This site on a DUF7793 domain-containing protein from a Flavobacteriales bacterium poses a problem of mixed chemistry. Its methionines, leucines and other nonpolar side chains offer a surface to bury, but acidic and basic residues sit among them, and a binder has to accommodate both. The starting design is a 79-residue helical minibinder. All structures and binding outcomes here come from computation, and none was measured.

Target sequence: MEQQETRSALVQRVSADLVVCRYKPGAVVDAGSIKENLQARLEFHGSEPYGVVGIFPEDVEFDMSVLDKDHYTKPVLTDVTQVLALVAHGELFDTIARMYLAMHPTKFASQVFRMEHDAFFWVNSRISEWHEKNSTGEARRVLG

Starting binder sequence: NELEELAEELINILIARRSGKIKSKDEPDLIEKTFKRAKKAIKRYEKRIEDDDDVSKEDRLLLRIMKRFLKKLEKIFKK

Computed backbone of the complex, before any changes:
């Protein structure tokens, strides 16, 4: 229902449980574009957690600034993000995305996929598990 | 290609370290050999670029990323 278009992507809340960030053809993925797309998610109504699928076209361009920092440092982002799937249609971005996640591990489950349907299946499975756990009234404890 | 394969190996080493499957003392020879192979590959590609050899834009970007990634790995796995 809710969506926002940024310069690099269409960020869409496709259901209460799922946000899709689909990068535009030829988009440049850098620290700024990531920040814009993360901010777009925060403008969606509600504070309920959701899964995220980020989809990158094969011709996406990547800037080194992406690897320089952890983009998920704000608690508000980690609180609303239950899982993160990144869909990389090309070998280069698949490698870059996996390097990013290895360098900057997230508190939520995250994984890189080559096919959209695998990512959606994985995210939906994780959302189902979260709902089953959350239906008992338990809040996820973050302390380790 | 060779850079992509090495990137995969380095990624898997870091993931294994963070998951507790590898500690720095458990497989030091394997990790050291992989870092050496990555350094050698980086030098070969840098020389190809210097010689204006046919190195793709994608491989040039991956090379820069690999150098940065390897530096972080060396810090993580140092004594």

The binder's first helix runs along target residues Glu91 to Pro105. Its third helix meets target Phe62, Met64, Leu67 and Asp68, and also reaches across to Leu92, Ile96, Met99 and Met103. Each variant is built on and compared with the template, meaning the best design so far. Substitutions are always in the binder.

## Position 69

For the phenylalanine 69 to isoleucine variant, we'd expect weaker binding than the template's. Phe69, on the third helix, lies against target Met99 and Met103. Isoleucine keeps only Met99, and binder Met66 also loses touch with that residue. Methionine packs well against aromatic faces, and the shorter, branched side chain probably cannot span both methionines as the ring does. Phe69 stays.

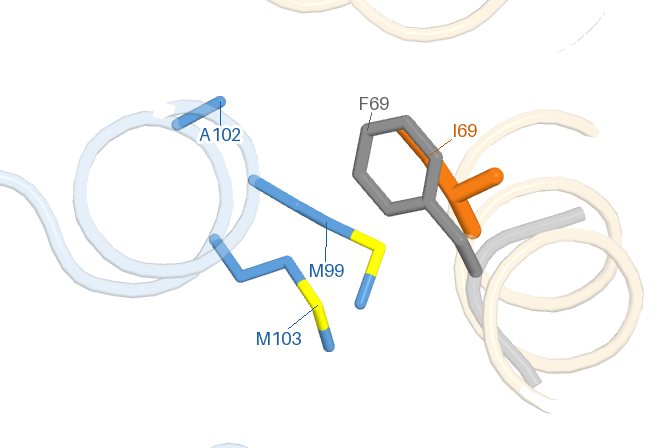
Phenylalanine 69 to isoleucine beside target Met99, Ala102 and Met103, with the old side chain gray, the new one orange and the target's residues blue. These views use one predicted model apiece and draw its polar contacts as dashes; the text follows the consensus of the predictions, so the two can differ.

## Positions 4 and 65

With glutamate 4 to arginine and isoleucine 65 to glutamate together, the template is predicted to remain the better binder by far. The variant has no reliable modelled placement on the target. In the template, Glu4 on the first helix lies near the like charge of target Glu91, while Ile65 on the third nestles among target Phe62, Met64, Leu67, Ile96 and Met99. Burying a carboxylate in that oily patch is a plausible cause, but the two substitutions cannot be judged separately, and neither is kept.

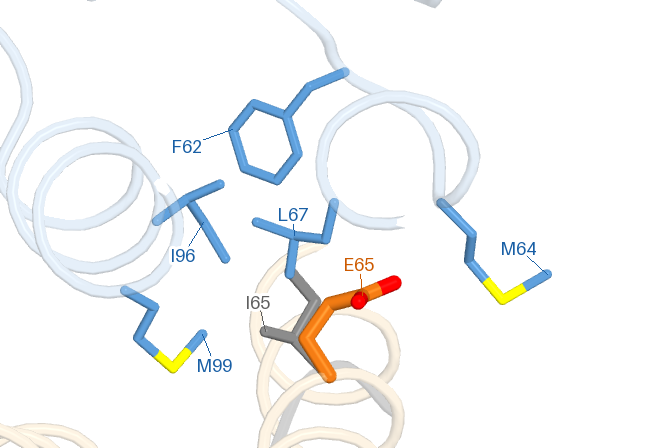
Isoleucine 65 to glutamate, with target Phe62, Met64, Leu67, Ile96 and Met99.

## Position 14

Against the template, leucine 14 to arginine is predicted to make a much poorer binder. Leu14, on the first helix, covers the methyl group of target Ala102. With arginine the model finds no convincing arrangement of the complex, so there are no new contacts to examine. A long, charged side chain is presumably hard to fit against this small nonpolar spot, and leucine remains.

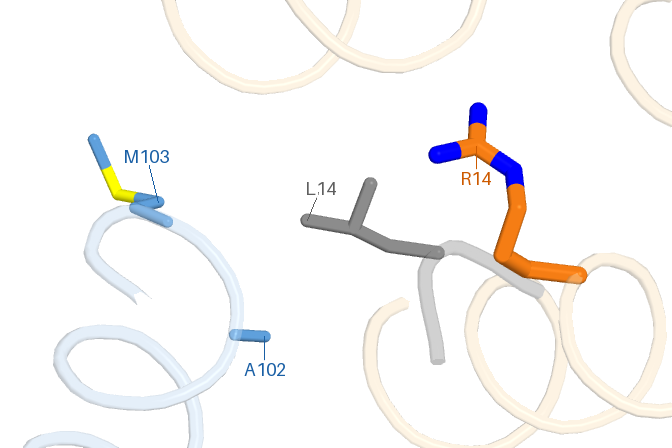
Leucine 14 to arginine near target Ala102 and Met103, with the variant laid onto the earlier design's pose.

## Position 18

The predicted change in binding for arginine 18 to leucine is a decrease. Arg18, farther along the first helix, hydrogen-bonds to the backbone of target Ala102 and Met103 and rests on Pro105. Leucine keeps the proline contact but cannot donate those bonds, and binder Met66 slips off target Met99. Where a helix gives way to a loop, as the target's does here, backbone carbonyls are often free, which may explain the preference for arginine. Arg18 is retained.

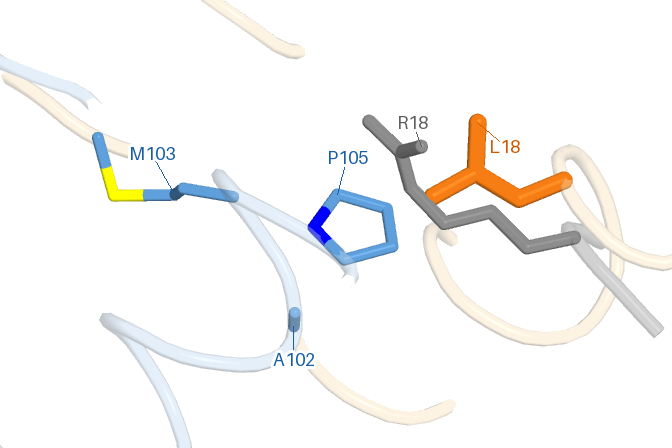
Arginine 18 to leucine, with target Ala102, Met103 and Pro105.

## Position 4

Predicted affinity following glutamate 4 to tyrosine turns out much higher. Glutamate holds a negative charge close to target Glu91, whereas tyrosine lies against Glu91, Leu92 and Thr95 and hydrogen-bonds to the Leu92 backbone. Binder Leu61 also picks up target Leu92, while Met66 loses target Met99. The gain probably comes from both removing a repulsion and adding a ring that covers surface and carries a polar tip. This variant becomes the template.

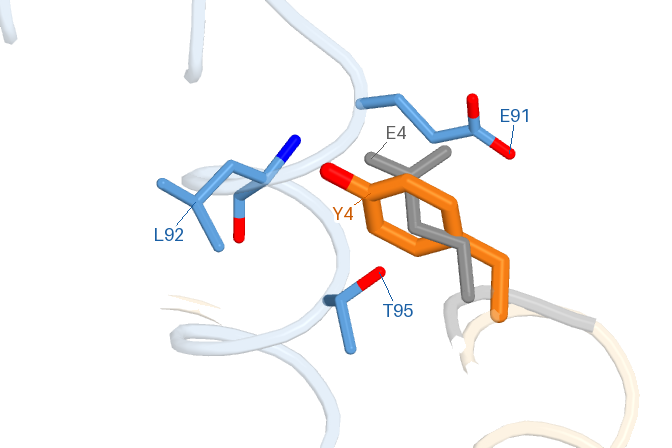
Glutamate 4 to tyrosine, with target Glu91, Leu92 and Thr95.

## Position 11

We'd expect the isoleucine 11 to threonine variant to bind more weakly than the template. Ile11 sits in the middle of the first helix's binding face, against target Arg98 and Met99. The smaller, more polar threonine touches only Arg98. Tyr4 also loses its hydrogen bond, and binder Glu8 its salt bridge to target Arg98, suggesting that isoleucine's nonpolar bulk helps seat this stretch of helix. The template keeps Ile11.

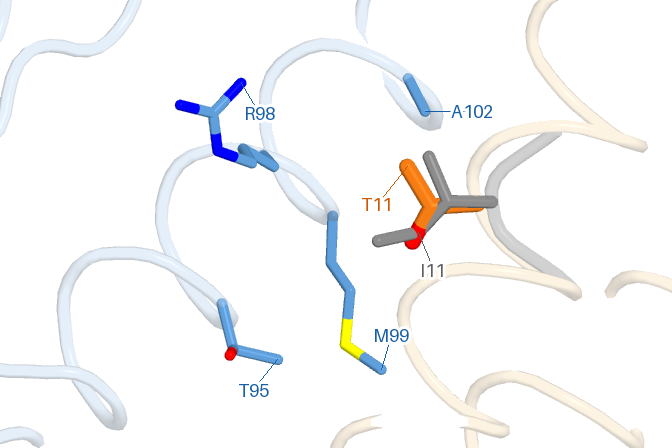
Isoleucine 11 to threonine, with target Thr95, Arg98, Met99 and Ala102.

## Positions 65 and 68

If isoleucine 65 to tryptophan and arginine 68 to tryptophan both go ahead, the template is predicted to be roughly matched. Ile65 in the current template touches target Met64, Ile96 and Met99. Trp65 gives up Met99 but adds Phe62, Asp63 and Leu67. One turn along, Arg68 lies on target Met64 and forms a salt bridge with target Asp68, and Trp68 touches both without the charge pairing. Wider packing may offset the lost bridge, or each substitution may matter little. Neither is carried forward.

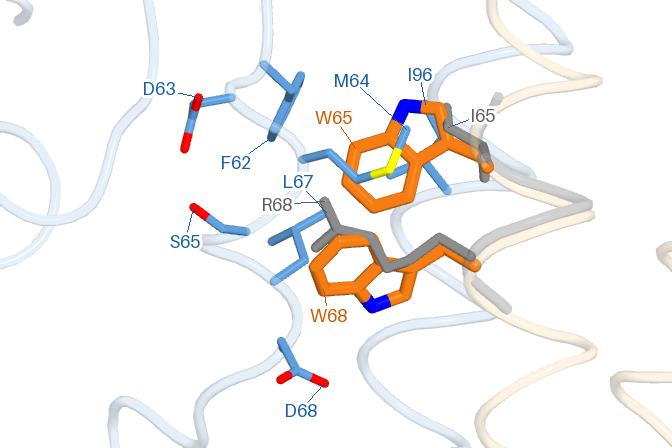
Isoleucine 65 and arginine 68 both changed to tryptophan, with target Phe62, Asp63, Met64, Ser65, Leu67, Asp68 and Ile96.

## Position 7

Relative to the template, alanine 7 to valine is predicted to leave a far poorer binder. Ala7, between Tyr4 and Ile11 on the first helix, only grazes target Thr95 and Met99. Valine presses on both, but Arg18 loses its hydrogen bonds to the backbone of target Ala102 and Met103. The added bulk may shift the helix enough to disturb its far end, and valine is also a poorer helix former than alanine. Ala7 stays.

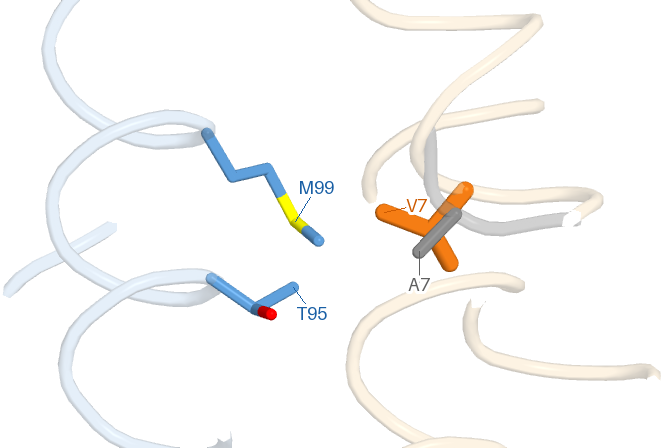
Alanine 7 to valine, with target Thr95 and Met99.

## Position 61

For leucine 61 to valine, the computed change in binding is essentially none. Either side chain reaches from the third helix to target Leu92, and no other contact changes. The shorter nonpolar residue seems to be enough for this job, but it offers no advantage, so Leu61 remains.

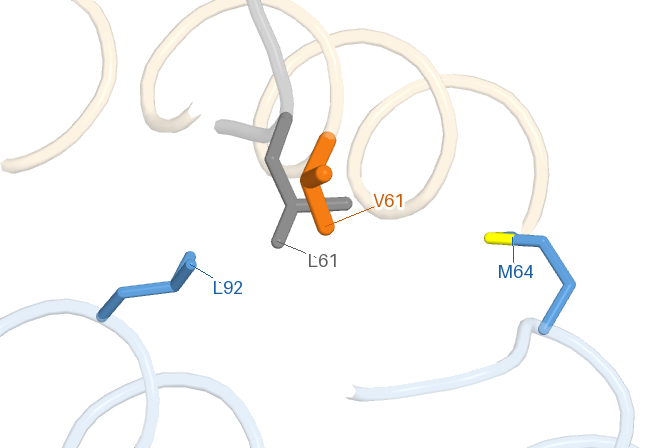
Leucine 61 to valine, with target Met64 and Leu92.

## Position 8

Modelled affinity after glutamate 8 to aspartate comes out about the same. Both acids form a salt bridge from the first helix to target Arg98. Arginine's long, flexible side chain can probably adjust to a partner that is one carbon shorter. The template keeps Glu8.

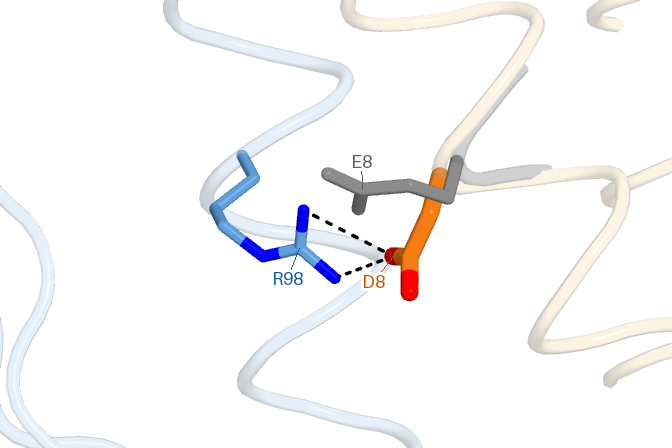
Glutamate 8 to aspartate, with target Arg98.

## Position 68

For the arginine 68 to methionine variant, we'd expect binding on par with the template's. Methionine gives up the salt bridge to target Asp68, keeps the contact with Met64 and adds Leu67 and Met103. Elsewhere, Arg18 loses its hydrogen bond to target Met103, and Leu61 parts from target Leu92. The new nonpolar contacts apparently balance these losses, so the bridge looks replaceable. With no net gain, Arg68 stays.

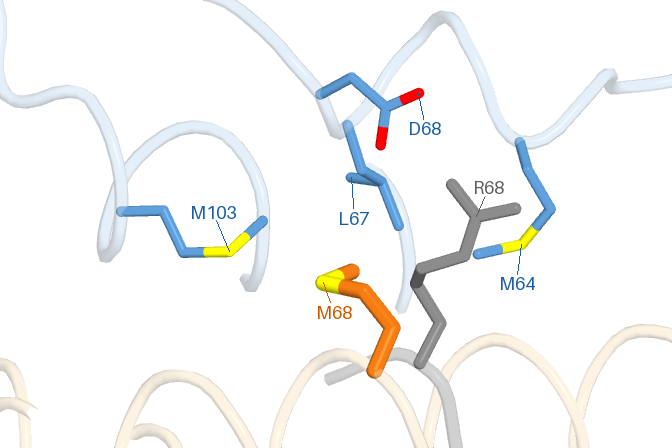
Arginine 68 to methionine, with target Met64, Leu67, Asp68 and Met103.

## Positions 4 and 61

If tyrosine 4 to glutamate is combined with leucine 61 to phenylalanine, the template should be much the better binder, as modelled. Phe61 extends leucine's contact with target Leu92 to Phe62, Met64 and Ile96. Glu4, however, forfeits tyrosine's packing and hydrogen bond and again faces the negative charge of target Glu91. Since this reverses a substitution that brought a large predicted gain by itself, position 4 is the likely cause. The effect of Phe61 alone is unknown, and both substitutions are dropped.

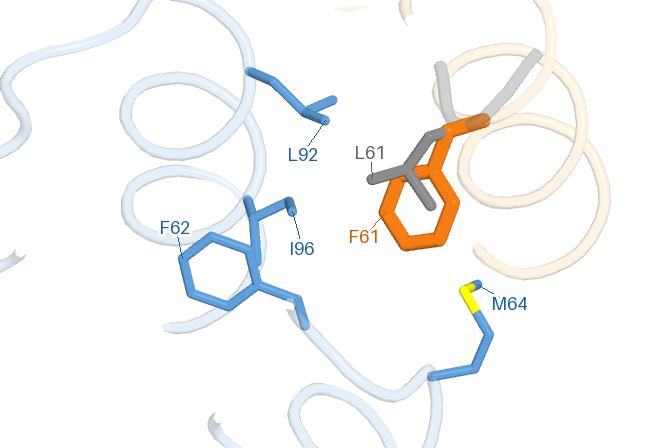
Leucine 61 to phenylalanine, with target Phe62, Met64, Leu92 and Ile96.

## Position 7 again

Set against the template, alanine 7 to leucine gives a much poorer predicted binder. Where alanine brushes target Thr95 and Met99, leucine leans on Thr95 alone, and Glu58 on the binder's third helix loses target Leu92. These modest contact changes do not explain so large a drop. Leucine forms helices readily, however, so crowding fits both this result and valine's better than helix preference does. Alanine is retained.

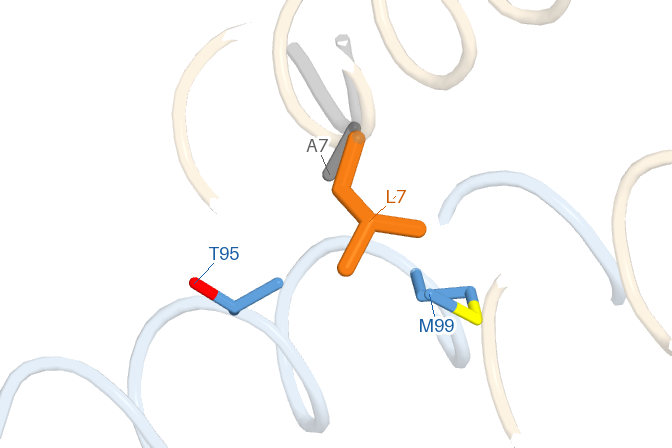
Alanine 7 to leucine, with target Thr95 and Met99.

## Position 4 again

The expected change in binding with tyrosine 4 to lysine is a large decrease. Lysine scarcely reaches target Glu91 and Thr95, and the packing and hydrogen bond at Leu92 disappear. Binder Glu8 also ends up near the like charge of target Asp94. A positive residue might seem a natural partner for Glu91, but no salt bridge forms. This suggests that tyrosine's own contacts matter, beyond the removal of a negative charge. Tyr4 stays.

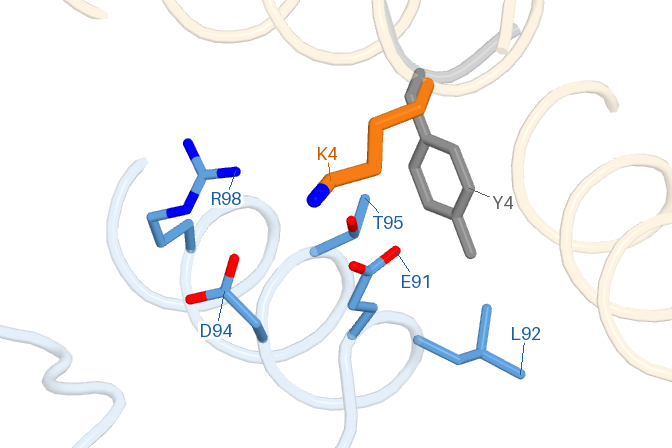
Tyrosine 4 to lysine, with target Glu91, Leu92, Asp94, Thr95 and Arg98.

## Histidine at position 7

Computed affinity following alanine 7 to histidine turns out far lower. The ring turns alanine's light touch on target Thr95 and Met99 into full contact, while binder Ile11 gains target Ala102 and Met66 regains target Met99. Yet the Tyr4 hydrogen bond and the Glu8 salt bridge both break. Valine, leucine and histidine differ in shape and polarity but all exceed alanine in size, so the likeliest reading is that the first helix needs to approach closely here. Ala7 remains.

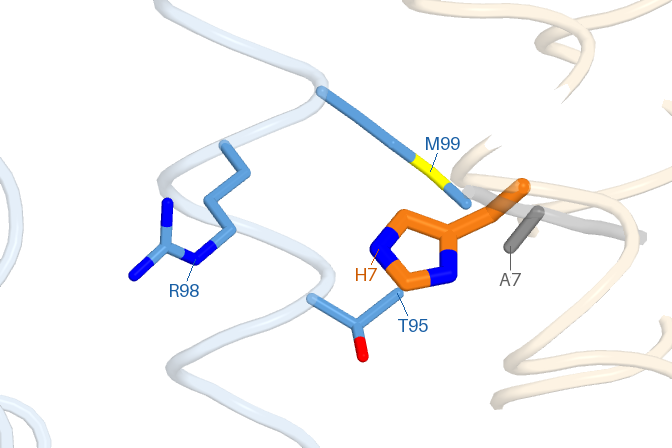
Alanine 7 to histidine, with target Thr95, Arg98 and Met99.

## Positions 65 and 72

For the variant with isoleucine 65 to tryptophan and lysine 72 to methionine, we'd expect stronger binding than the template's. Trp65 again keeps target Met64 and Ile96, trading Met99 for Phe62, Asp63 and Leu67. In the template, Lys72 forms a salt bridge with target Asp68 and touches Met103. Met72 drops the bridge and lies against both Leu67 and Met103, and binder Ile76 now reaches target Met103 too. The third helix plausibly gains a more continuous nonpolar face while Arg68 still pairs with target Asp68. Neither substitution is tested alone, so the credit goes to the pair, and both are kept.

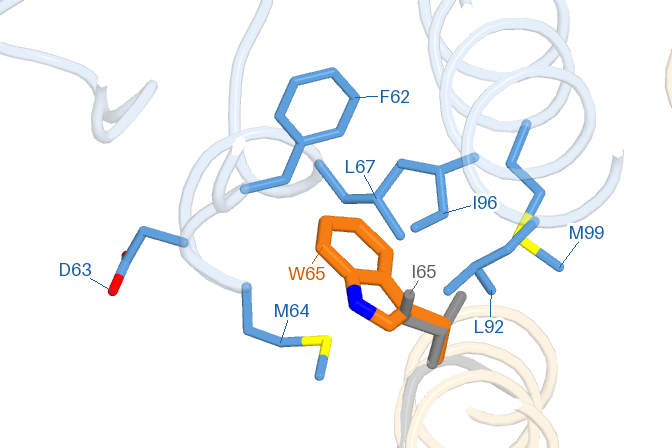
Isoleucine 65 to tryptophan, with target Phe62, Asp63, Met64, Leu67, Leu92, Ile96 and Met99.

## The resulting design

The best design overall carries Tyr4, Trp65 and Met72. Its interface is modelled with confidence, and it is predicted to bind far better than the starting design.

Final binder sequence: NELYELAEELINILIARRSGKIKSKDEPDLIEKTFKRAKKAIKRYEKRIEDDDDVSKEDRLLLRWMKRFLKMLEKIFKK

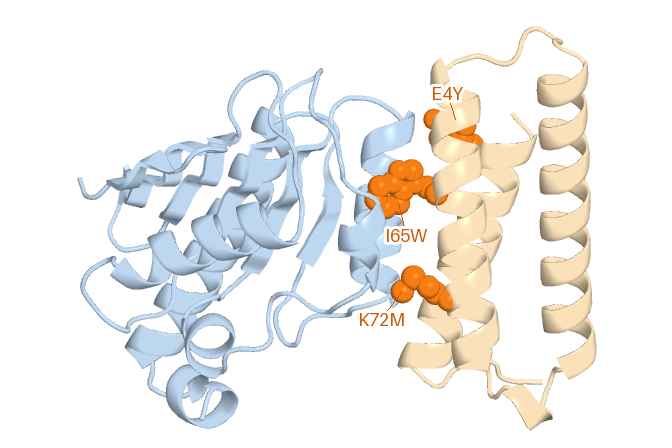
The whole final complex, with the target pale blue, the binder pale orange and the side chains that differ from the start as orange spheres.

## What this target wants

On the binder's first helix, the predictions favor tyrosine at position 4, covering target Glu91, Leu92 and Thr95 and bonding to the backbone. They favor a small alanine at 7, nonpolar bulk at 11 and 14 against target Met99 and Ala102, and arginine at 18 to bond with the backbone where the target's helix ends. Either acid serves at 8, opposite target Arg98.

On the third helix, they favor a nonpolar face, with phenylalanine at 69 spanning target Met99 and Met103, and tryptophan at 65 together with methionine at 72 around target Leu67. Position 61 accepts leucine or valine, and 68 accepts arginine or methionine.

The changes to avoid, by these predictions, are glutamate or lysine at 4, larger side chains at 7, arginine at 14, smaller replacements at 11 or 69, and loss of the hydrogen-bond donor at 18. An acid at 65 is also suspect, though it is seen only alongside another substitution. Extra contact at one position is no guarantee of better predicted binding, especially when hydrogen bonds or salt bridges along the first helix are lost with it.